The target was S100 calcium binding protein A13 from birds (Aves).

Target sequence: MAAAELTELELAIEKLVTTFLSHAGQEGRKGTLTASEFRDLVQLQLPNLMKDVPSLEEKMQELDVNKDEELKFSEYWRLMGELAKAIRREKAGKK

Starting nanobody, numbered sequentially along the chain: DVQLQASGGGSVQAGGSLRLSCVASQNISIFPLMGWYRQVPGSQRERVALIHKEYTVYAGSVEGRFTISRDNAKNSIYLQMNNLKPEDSAVYYCRATKYDSYWGQGTQVTVSS

Predicted starting complex, target first:
Amino acid sequence: MAAAELTELELAIEKLVTTFLSHAGQEGRKGTLTASEFRDLVQLQLPNLMKDVPSLEEKMQELDVNKDEELKFSEYWRLMGELAKAIRREKAGKK
Amino acid sequence: DVQLQASGGGSVQAGGSLRLSCVASQNISIFPLMGWYRQVPGSQRERVALIHKEYTVYAGSVEGRFTISRDNAKNSIYLQMNNLKPEDSAVYYCRATKYDSYWGQGTQVTVSS
């Protein structure tokens, strides 16, 4: 029995989720990113989109709403939204 | 289902080198993230090195001494460990991940003074 194949957009969403899962929970609590895990994720997965962020530590503090020094999925998703908005602005400003 | 087989561990004096290998049972090109972790008894596993495409990260304690590499044609990743120190003694585990993490059985590295 063949399962339904995911569309390209569905695969993109899946990649966003699996990227989080591949980094989260290796050191700290399951399902969250420690500061070290967040830094690894940015350096390995977002080197081009976040190359101009001067302090990942400050960025993490900005995203960490409940101030427990780990990022949960909702906080990671907010960063994805920020990056998506930046990409949209970049593409709208180019010919 | 993926199986990873780590090898290349052994005993070496401080200052020496070892090269670890991890061979996968499936085409590793499907794993966006692979890497090496290590564990000493009584501690949690710690990340040693990770690789995604051409990007790499290292633990601060090994940066400049260890090099991770990936060869998709051989379904393998490697860890070149130079200038080894007694603090590097541990069981080393390779990892491959997409949705779930797959771990090798580990290979012992022992560095004597």
């Amino acid at each position: 029995m063949a399962a339904a194949e995911l569309t390209e957009l569905e695969l993109a969403i899946e990649k966003l989720v699996t990227t989080f899962l591949s980094h989260a929970g290796q050191e700290g609590r399951k399902g969250t990113l420690t500061a070290s895990e967040f830094r690894d994720l940015v350096q390995l997965q977002l080197p081009n989109l976040m190359k101009d962020v001067p302090s990942l530590e400050e960025k993490m503090q900005e995203l960490d709403v409940n101030k427990d020094e780990e990022l949960k999925f909702s906080e990671y998703w907010r960063l994805m939204g920020e990056l998506a908005k930046a990409i949209r602005r970049e593409k709208a400003g180019k010919k | 289902d993926v199986q990873l087989q780590a090898s290349g561990g052994g005993s070496v004096q401080a200052g020496g080198s070892l090269r670890l290998s991890c061979v996968a049972s499936q085409n590793i090109s499907i794993f966006p993230l692979m890497g090496w972790y290590r564990q000493v008894p009584g501690s949690q596993r710690e990340r040693v090195a990770l690789i995604h495409k051409e990007y790499t990260v290292y633990a601060g304690s090994v940066e400049g001494r260890f090099t991770i590499s990936r060869d998709n044609a051989k379904n393998s990743i490697y860890l070149q460990m130079n200038n080894l120190k007694p603090e590097d003694s541990a069981v080393y585990y390779c990892r491959a991940t997409k949705y779930d993490s797959y771990w090798g059985q580990g290979t012992q590295v022992t560095v004597s003074s």

No experiment stands behind the structures or binding outcomes described here; all are computed predictions.

The first variant changed the binder's Leu33 to Phe. This leucine, in CDR1, lay against Ser22 and His23 of a target helix. The mutation sent predicted binding sharply down, and the starting design remained the incumbent, the best so far. The variant could not be placed on the target with confidence. Phenylalanine is hydrophobic like leucine, but its ring is larger and rigid, and probably did not fit the available space.

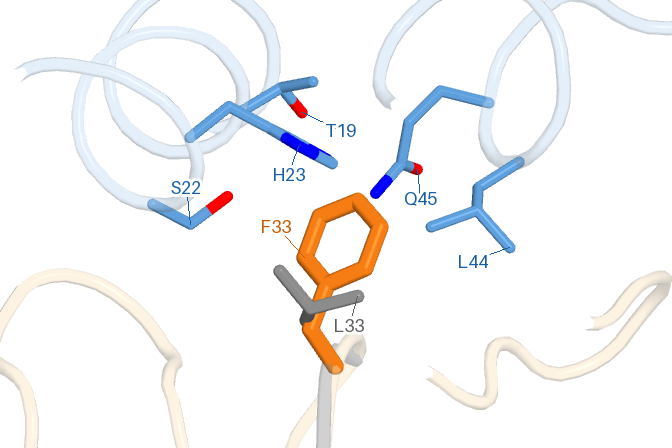
Leu33 to Phe, overlaid on the incumbent's pose near the target's Ser22 and His23, with the old side chain gray, the new one orange and target residues blue. Throughout, dashed lines are the polar contacts of just the one model drawn; only those that persist from model to model count as bonds in the text.

The next variant combined Pro32 to Val in CDR1 with His52 to Ser in CDR2. The proline had no consistent contact, while the histidine touched the target's Leu44 and Gln45 and hydrogen-bonded to the latter. The model suggested higher affinity than before, and both mutations were carried forward.

Val32 rested on the target's Thr18 and Ser22, and its backbone hydrogen-bonded to Gln45. Ser52 stayed against Leu44 and formed a hydrogen bond to that residue's backbone. The binder's framework Arg47, already salt-bridged to the target's Asp40, now packed against it too. The smaller serine may have let both loops settle closer, although the credit could not be divided between the mutations.

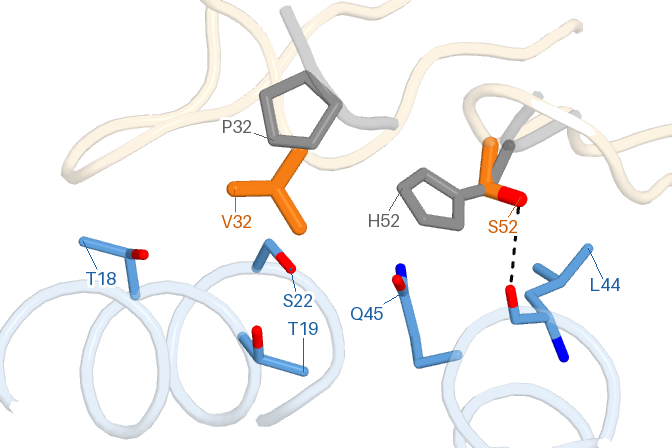
Pro32 to Val and His52 to Ser, with the target's Thr18, Ser22, Leu44 and Gln45.

Leu50 to His and Val57 to His came together in CDR2. Both original side chains touched the target's Leu44, with Leu50 also reaching Asp40 and Val57 reaching Gln43. With these mutations, the binder's predicted hold loosened greatly, and the incumbent stayed. No reliable complex emerged. Polar rings are likely poor replacements for aliphatic groups covering a leucine, though either histidine alone might have caused the loss.

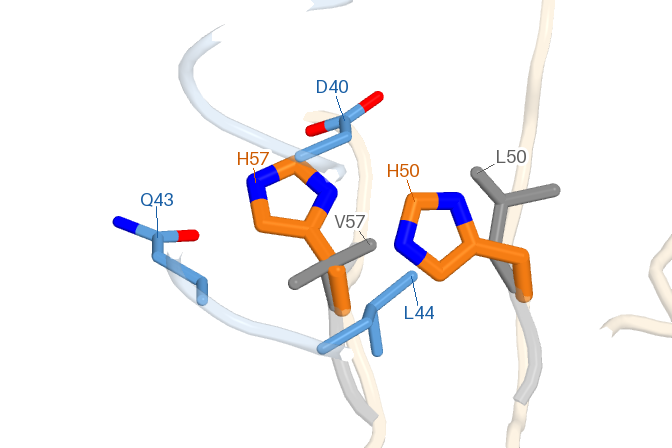
Leu50 to His and Val57 to His, overlaid on the incumbent's pose beside the target's Asp40, Gln43 and Leu44.

Another variant paired Val32 to Asp with Lys98 to Arg in CDR3. The valine sat on the target's Thr18 and Ser22 and bonded to Gln45 through its backbone; the lysine only grazed Thr18 and Ser22. With both in place, the binder roughly matched the incumbent in predicted binding, and neither was kept.

Asp32 formed a salt bridge with the target's Lys15 and a hydrogen bond with Thr18, retaining the bond to Gln45. Arg98 touched Thr18 and made a salt bridge with Glu14. Charged groups must shed water to pair up, and that cost may have cancelled the benefit.

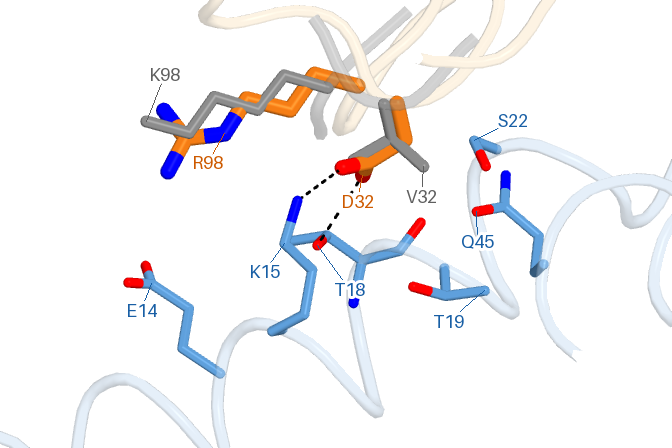
Val32 to Asp and Lys98 to Arg, with the target's Glu14, Lys15, Thr18 and Gln45.

Val32 to Arg was then tried with Tyr99 to Leu. The valine's neighbors were still the target's Thr18, Ser22 and Gln45, and the CDR3 tyrosine lay against Glu14 and Thr18, hydrogen-bonding to Glu14. The pair was expected to weaken the complex severely and was dropped. The model found no dependable binding arrangement. Arginine could have been repelled by the target's nearby Lys15, and leucine's side chain cannot hydrogen-bond to Glu14, so either mutation offered a plausible cause.

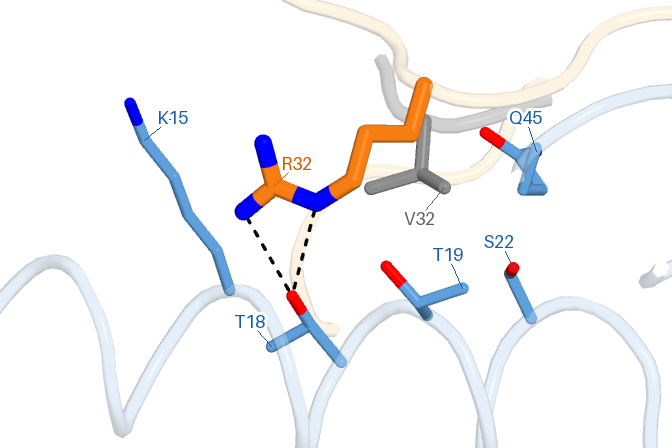
Val32 to Arg, with the target's Lys15, Thr18, Ser22 and Gln45.

Val32 to Ile came next, alongside Thr97 to Ala in CDR3. Both original residues touched the target's Ser22, and the valine also met Thr18 and Gln45. Thus changed, the binder was predicted to bind better, and it became the incumbent.

Ile32 kept valine's contacts and extended to the target's Lys15 and Thr19, while Ala97 still touched Ser22. At the target's Asp40, the binder's Val57 gained contact and Arg47 lost its packing but kept its salt bridge. The gain might have come from isoleucine's reach, or from alanine letting CDR3 sit closer to the helix without burying a hydroxyl.

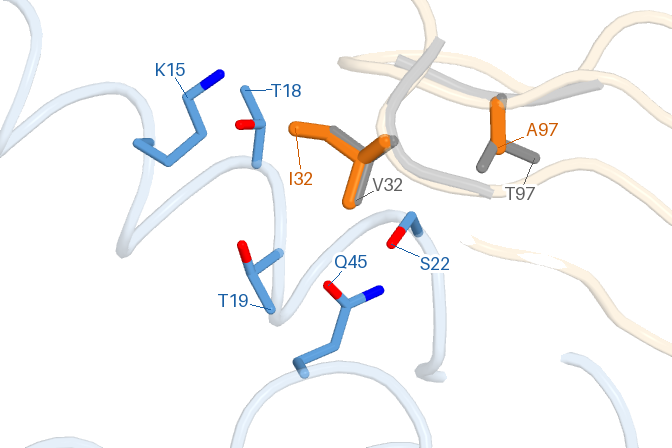
Val32 to Ile and Thr97 to Ala, with the target's Lys15, Thr18, Thr19 and Ser22.

The following variant carried Arg95 to Tyr and Tyr99 to His, both in CDR3. The arginine hydrogen-bonded to the backbone of the target's Ser22 and leaned on Gln26, and the tyrosine engaged Glu14 and Thr18. Predicted binding went down, so the incumbent stood.

Tyr95 preserved arginine's contacts and added a hydrogen bond to Gln26, which the binder's Tyr37 now touched as well. His99 still bonded to Glu14 but no longer reached Thr18, and the binder's Ile32 lost touch with Lys15. Thinner coverage of that helix, or the loss of arginine's charge, may have outweighed the added bond.

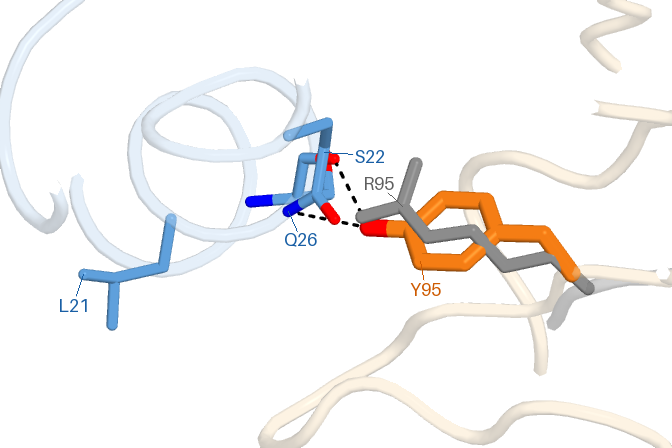
Arg95 to Tyr, with the target's Leu21, Ser22 and Gln26.

Thr56 to Asn altered a CDR2 residue that only brushed the target's Leu44. The model left affinity about where it was, and the mutation was not adopted. Asparagine was just as marginal a contact, suggesting that this position contributed little to the interface.

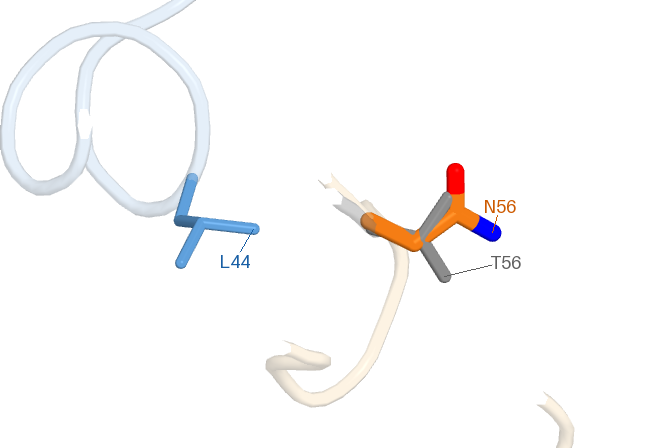
Thr56 to Asn, with the target's Leu44.

Ile32 to Tyr replaced a residue spanning the target's Lys15, Thr18, Thr19 and Ser22, with a backbone bond to Gln45. The predicted hold was essentially unchanged, and isoleucine stayed. Tyrosine kept all of these contacts except Ser22. The position apparently had room for a ring but drew no advantage from it.

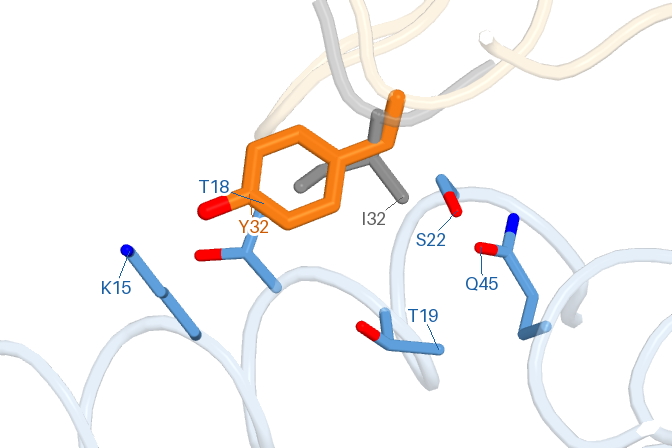
Ile32 to Tyr, with the target's Lys15, Thr18, Thr19, Ser22 and Gln45.

Ile32 to Pro returned that same residue, with its contacts from the target's Lys15 to Ser22 and its bond to Gln45, to its starting identity. With proline in place, the binder outperformed the incumbent in the prediction and replaced it.

Pro32 lay against only Thr18 and kept the backbone bond to Gln45, contacts it had not held steadily in the starting design. The binder's Tyr99 gained the target's Leu21, and Arg47 regained its packing against Asp40 as Val57 lost it. Proline restricts the backbone and may have held CDR1 in a suitable shape. Since it beat isoleucine here, the earlier gains probably owed more to Ser52 and Ala97 than to the mutations at position 32.

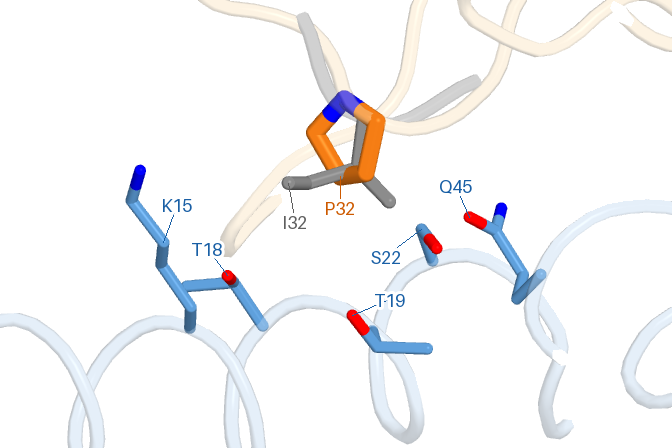
Ile32 to Pro, with the target's Lys15, Thr18, Thr19, Ser22 and Gln45.

Ser101 to Thr changed a CDR3 residue at the fringe of the target's Gln26. It was expected to leave the complex about as stable as before and was not retained. Threonine also made only glancing contact, so its extra methyl group probably had little to pack against.

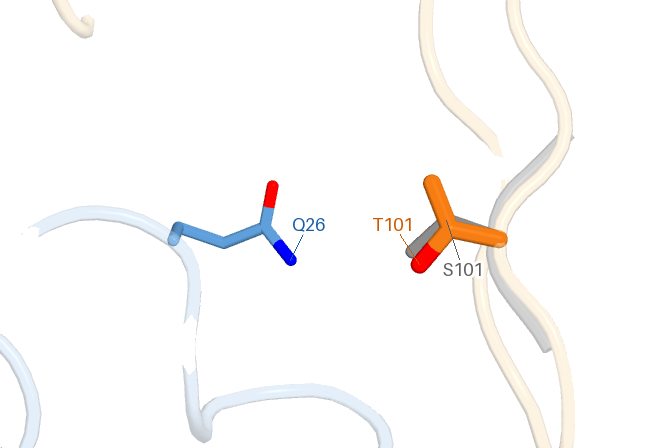
Ser101 to Thr, with the target's Gln26.

Ile51 to Val in CDR2 was combined with Arg95 to Pro. The isoleucine scarcely met the target's Leu44, whereas the arginine engaged Gln26 and the backbone of Ser22. This variant was predicted to bind far worse and was discarded. It had no trustworthy placement on the target. Proline was the likelier cause, since it removes the hydrogen-bonding side chain and can distort the strand entering CDR3, but it was not tested alone.

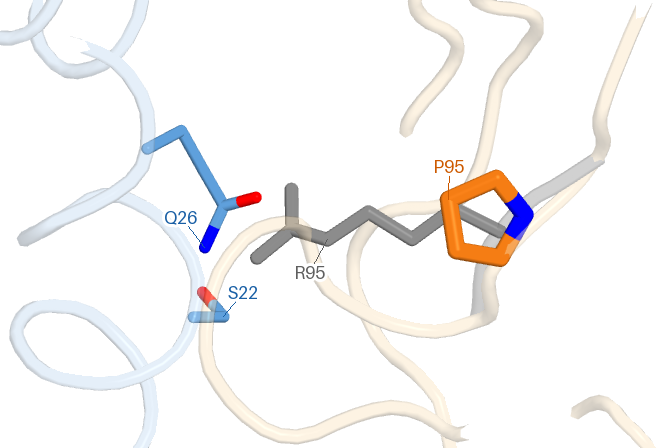
Arg95 to Pro, overlaid on the incumbent's pose beside the target's Ser22 and Gln26.

Leu33 to Tyr revisited the binder's contact with the target's Ser22 and His23. Computed binding fell steeply, and leucine was kept. As with phenylalanine, the model could not settle on a complex. The added hydroxyl offered no rescue, supporting the inference that this site was too confined for an aromatic ring.

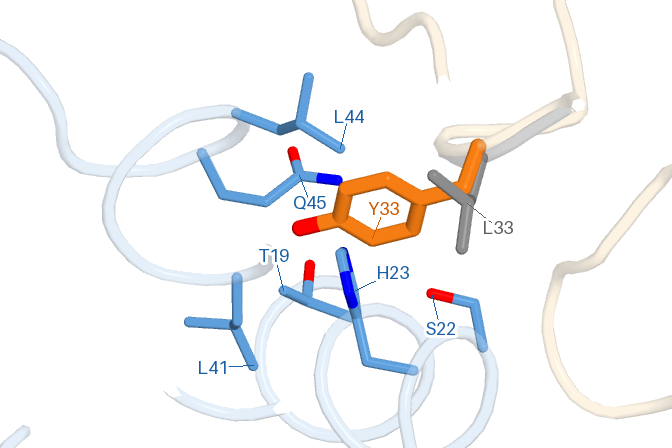
Leu33 to Tyr, overlaid on the incumbent's pose among the target's Ser22, His23, Leu41 and Leu44.

Arg95 to Glu reversed the charge of the residue touching the target's Gln26 and bonding to the Ser22 backbone. The model suggested far lower affinity, leaving the incumbent in place. No convincing bound structure was obtained. Arginine can donate a hydrogen bond to a backbone carbonyl, as can tyrosine, which had preserved the contact. Charged glutamate and proline cannot, which may explain why the variants carrying them fared so much worse.

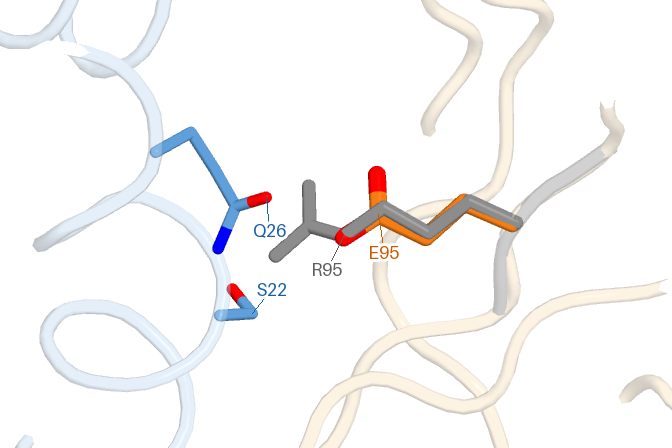
Arg95 to Glu, overlaid on the incumbent's pose beside the target's Ser22 and Gln26.

Tyr55 to Leu in CDR2 accompanied Lys98 to Ser. The tyrosine covered the target's Leu44 and Pro47, and the lysine by now rested on Thr18. With this pair, the modelled hold stayed much the same, and neither mutation was carried forward. Leu55 touched the same target residues as tyrosine, while Ser98 only skimmed Thr18, Leu21 and Ser22. Unless their effects offset each other, neither the aromatic ring nor the lysine was essential.

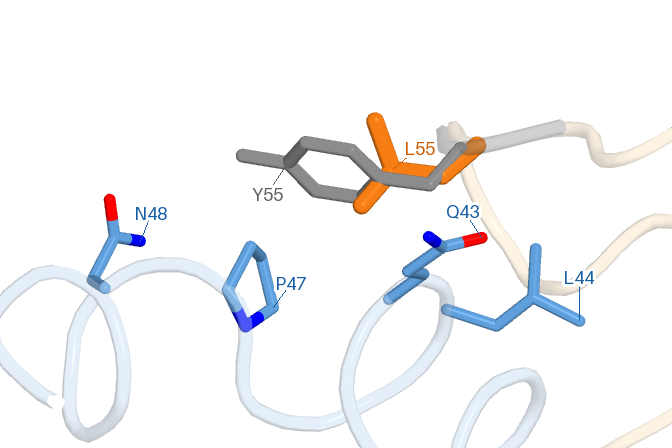
Tyr55 to Leu, with the target's Gln43, Leu44, Pro47 and Asn48.

Leu33 to Arg was paired with Tyr99 to His. The leucine sat against the target's Ser22 and His23; the tyrosine bonded to Glu14 and also touched Thr18 and Leu21. With both in place, the binder fell far below the incumbent in predicted binding and was set aside. Its position on the target was left uncertain. An earlier variant with His99 had still formed a complex, so suspicion fell mainly on the long, charged arginine in an apparently tight site.

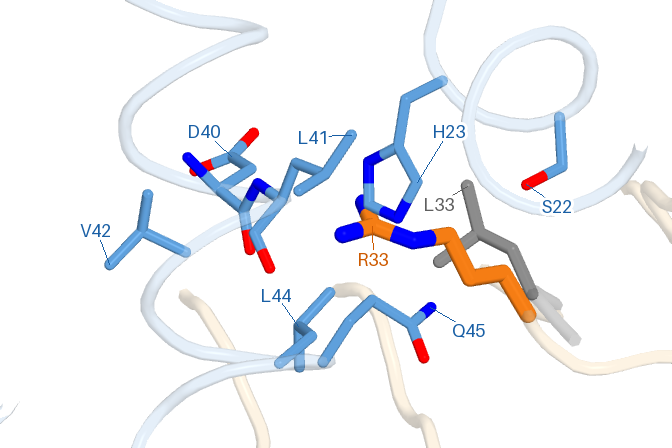
Leu33 to Arg, overlaid on the incumbent's pose near the target's Ser22, His23, Asp40 and Leu44.

Tyr55 to Ile again changed the side chain covering the target's Leu44 and Pro47. The mutation was expected to weaken the complex, and tyrosine stayed. Ile55 touched both residues, but the binder's Arg47 lost its packing against Asp40. The contacts at position 55 did not explain the drop. Isoleucine branches nearer the backbone than tyrosine or leucine and may have suited the loop less well.

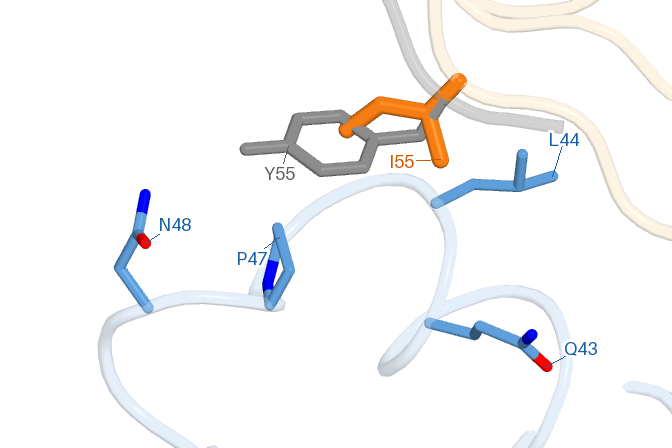
Tyr55 to Ile, with the target's Gln43, Leu44, Pro47 and Asn48.

The best design overall was the incumbent produced by Ile32 to Pro. It differed from the start only by His52 to Ser and Thr97 to Ala, yet it was predicted to bind far better, with a confidently modelled interface.

Final sequence: DVQLQASGGGSVQAGGSLRLSCVASQNISIFPLMGWYRQVPGSQRERVALISKEYTVYAGSVEGRFTISRDNAKNSIYLQMNNLKPEDSAVYYCRAAKYDSYWGQGTQVTVSS

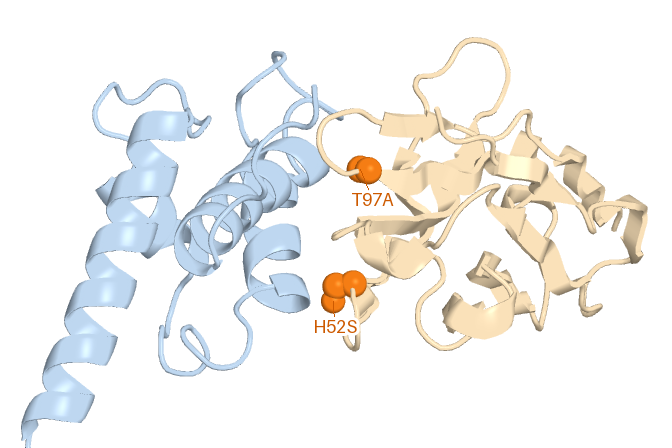
The whole final complex, with the target pale blue, the binder pale orange and the side chains that differ from the start as orange spheres.

The predictions favored a binder that fitted closely around the target's Ser22 and Leu44. Near Ser22, they preferred leucine at binder position 33, a hydrogen-bond donor at 95, with arginine in the best design, and a small alanine at 97. Around Leu44, they favored aliphatic Leu50 and Val57, a small serine at 52 bonding to the target's backbone, and tyrosine, or possibly leucine, at 55. Pro32 supplied a backbone bond to the target's Gln45, Tyr99 bonded to Glu14 while covering Thr18 and Leu21, and Arg47, which was never varied, paired with Asp40.

The predictions argued against aromatic rings at 33, glutamate at 95 and isoleucine at 55. They also disfavored arginine at 32 or 33, proline or tyrosine at 95, histidine at 50, 57 or 99, and leucine at 99, although those were tried only in pairs. Conservative changes at 56 and 101, and extra salt bridges from 32 and 98, brought no predicted gain.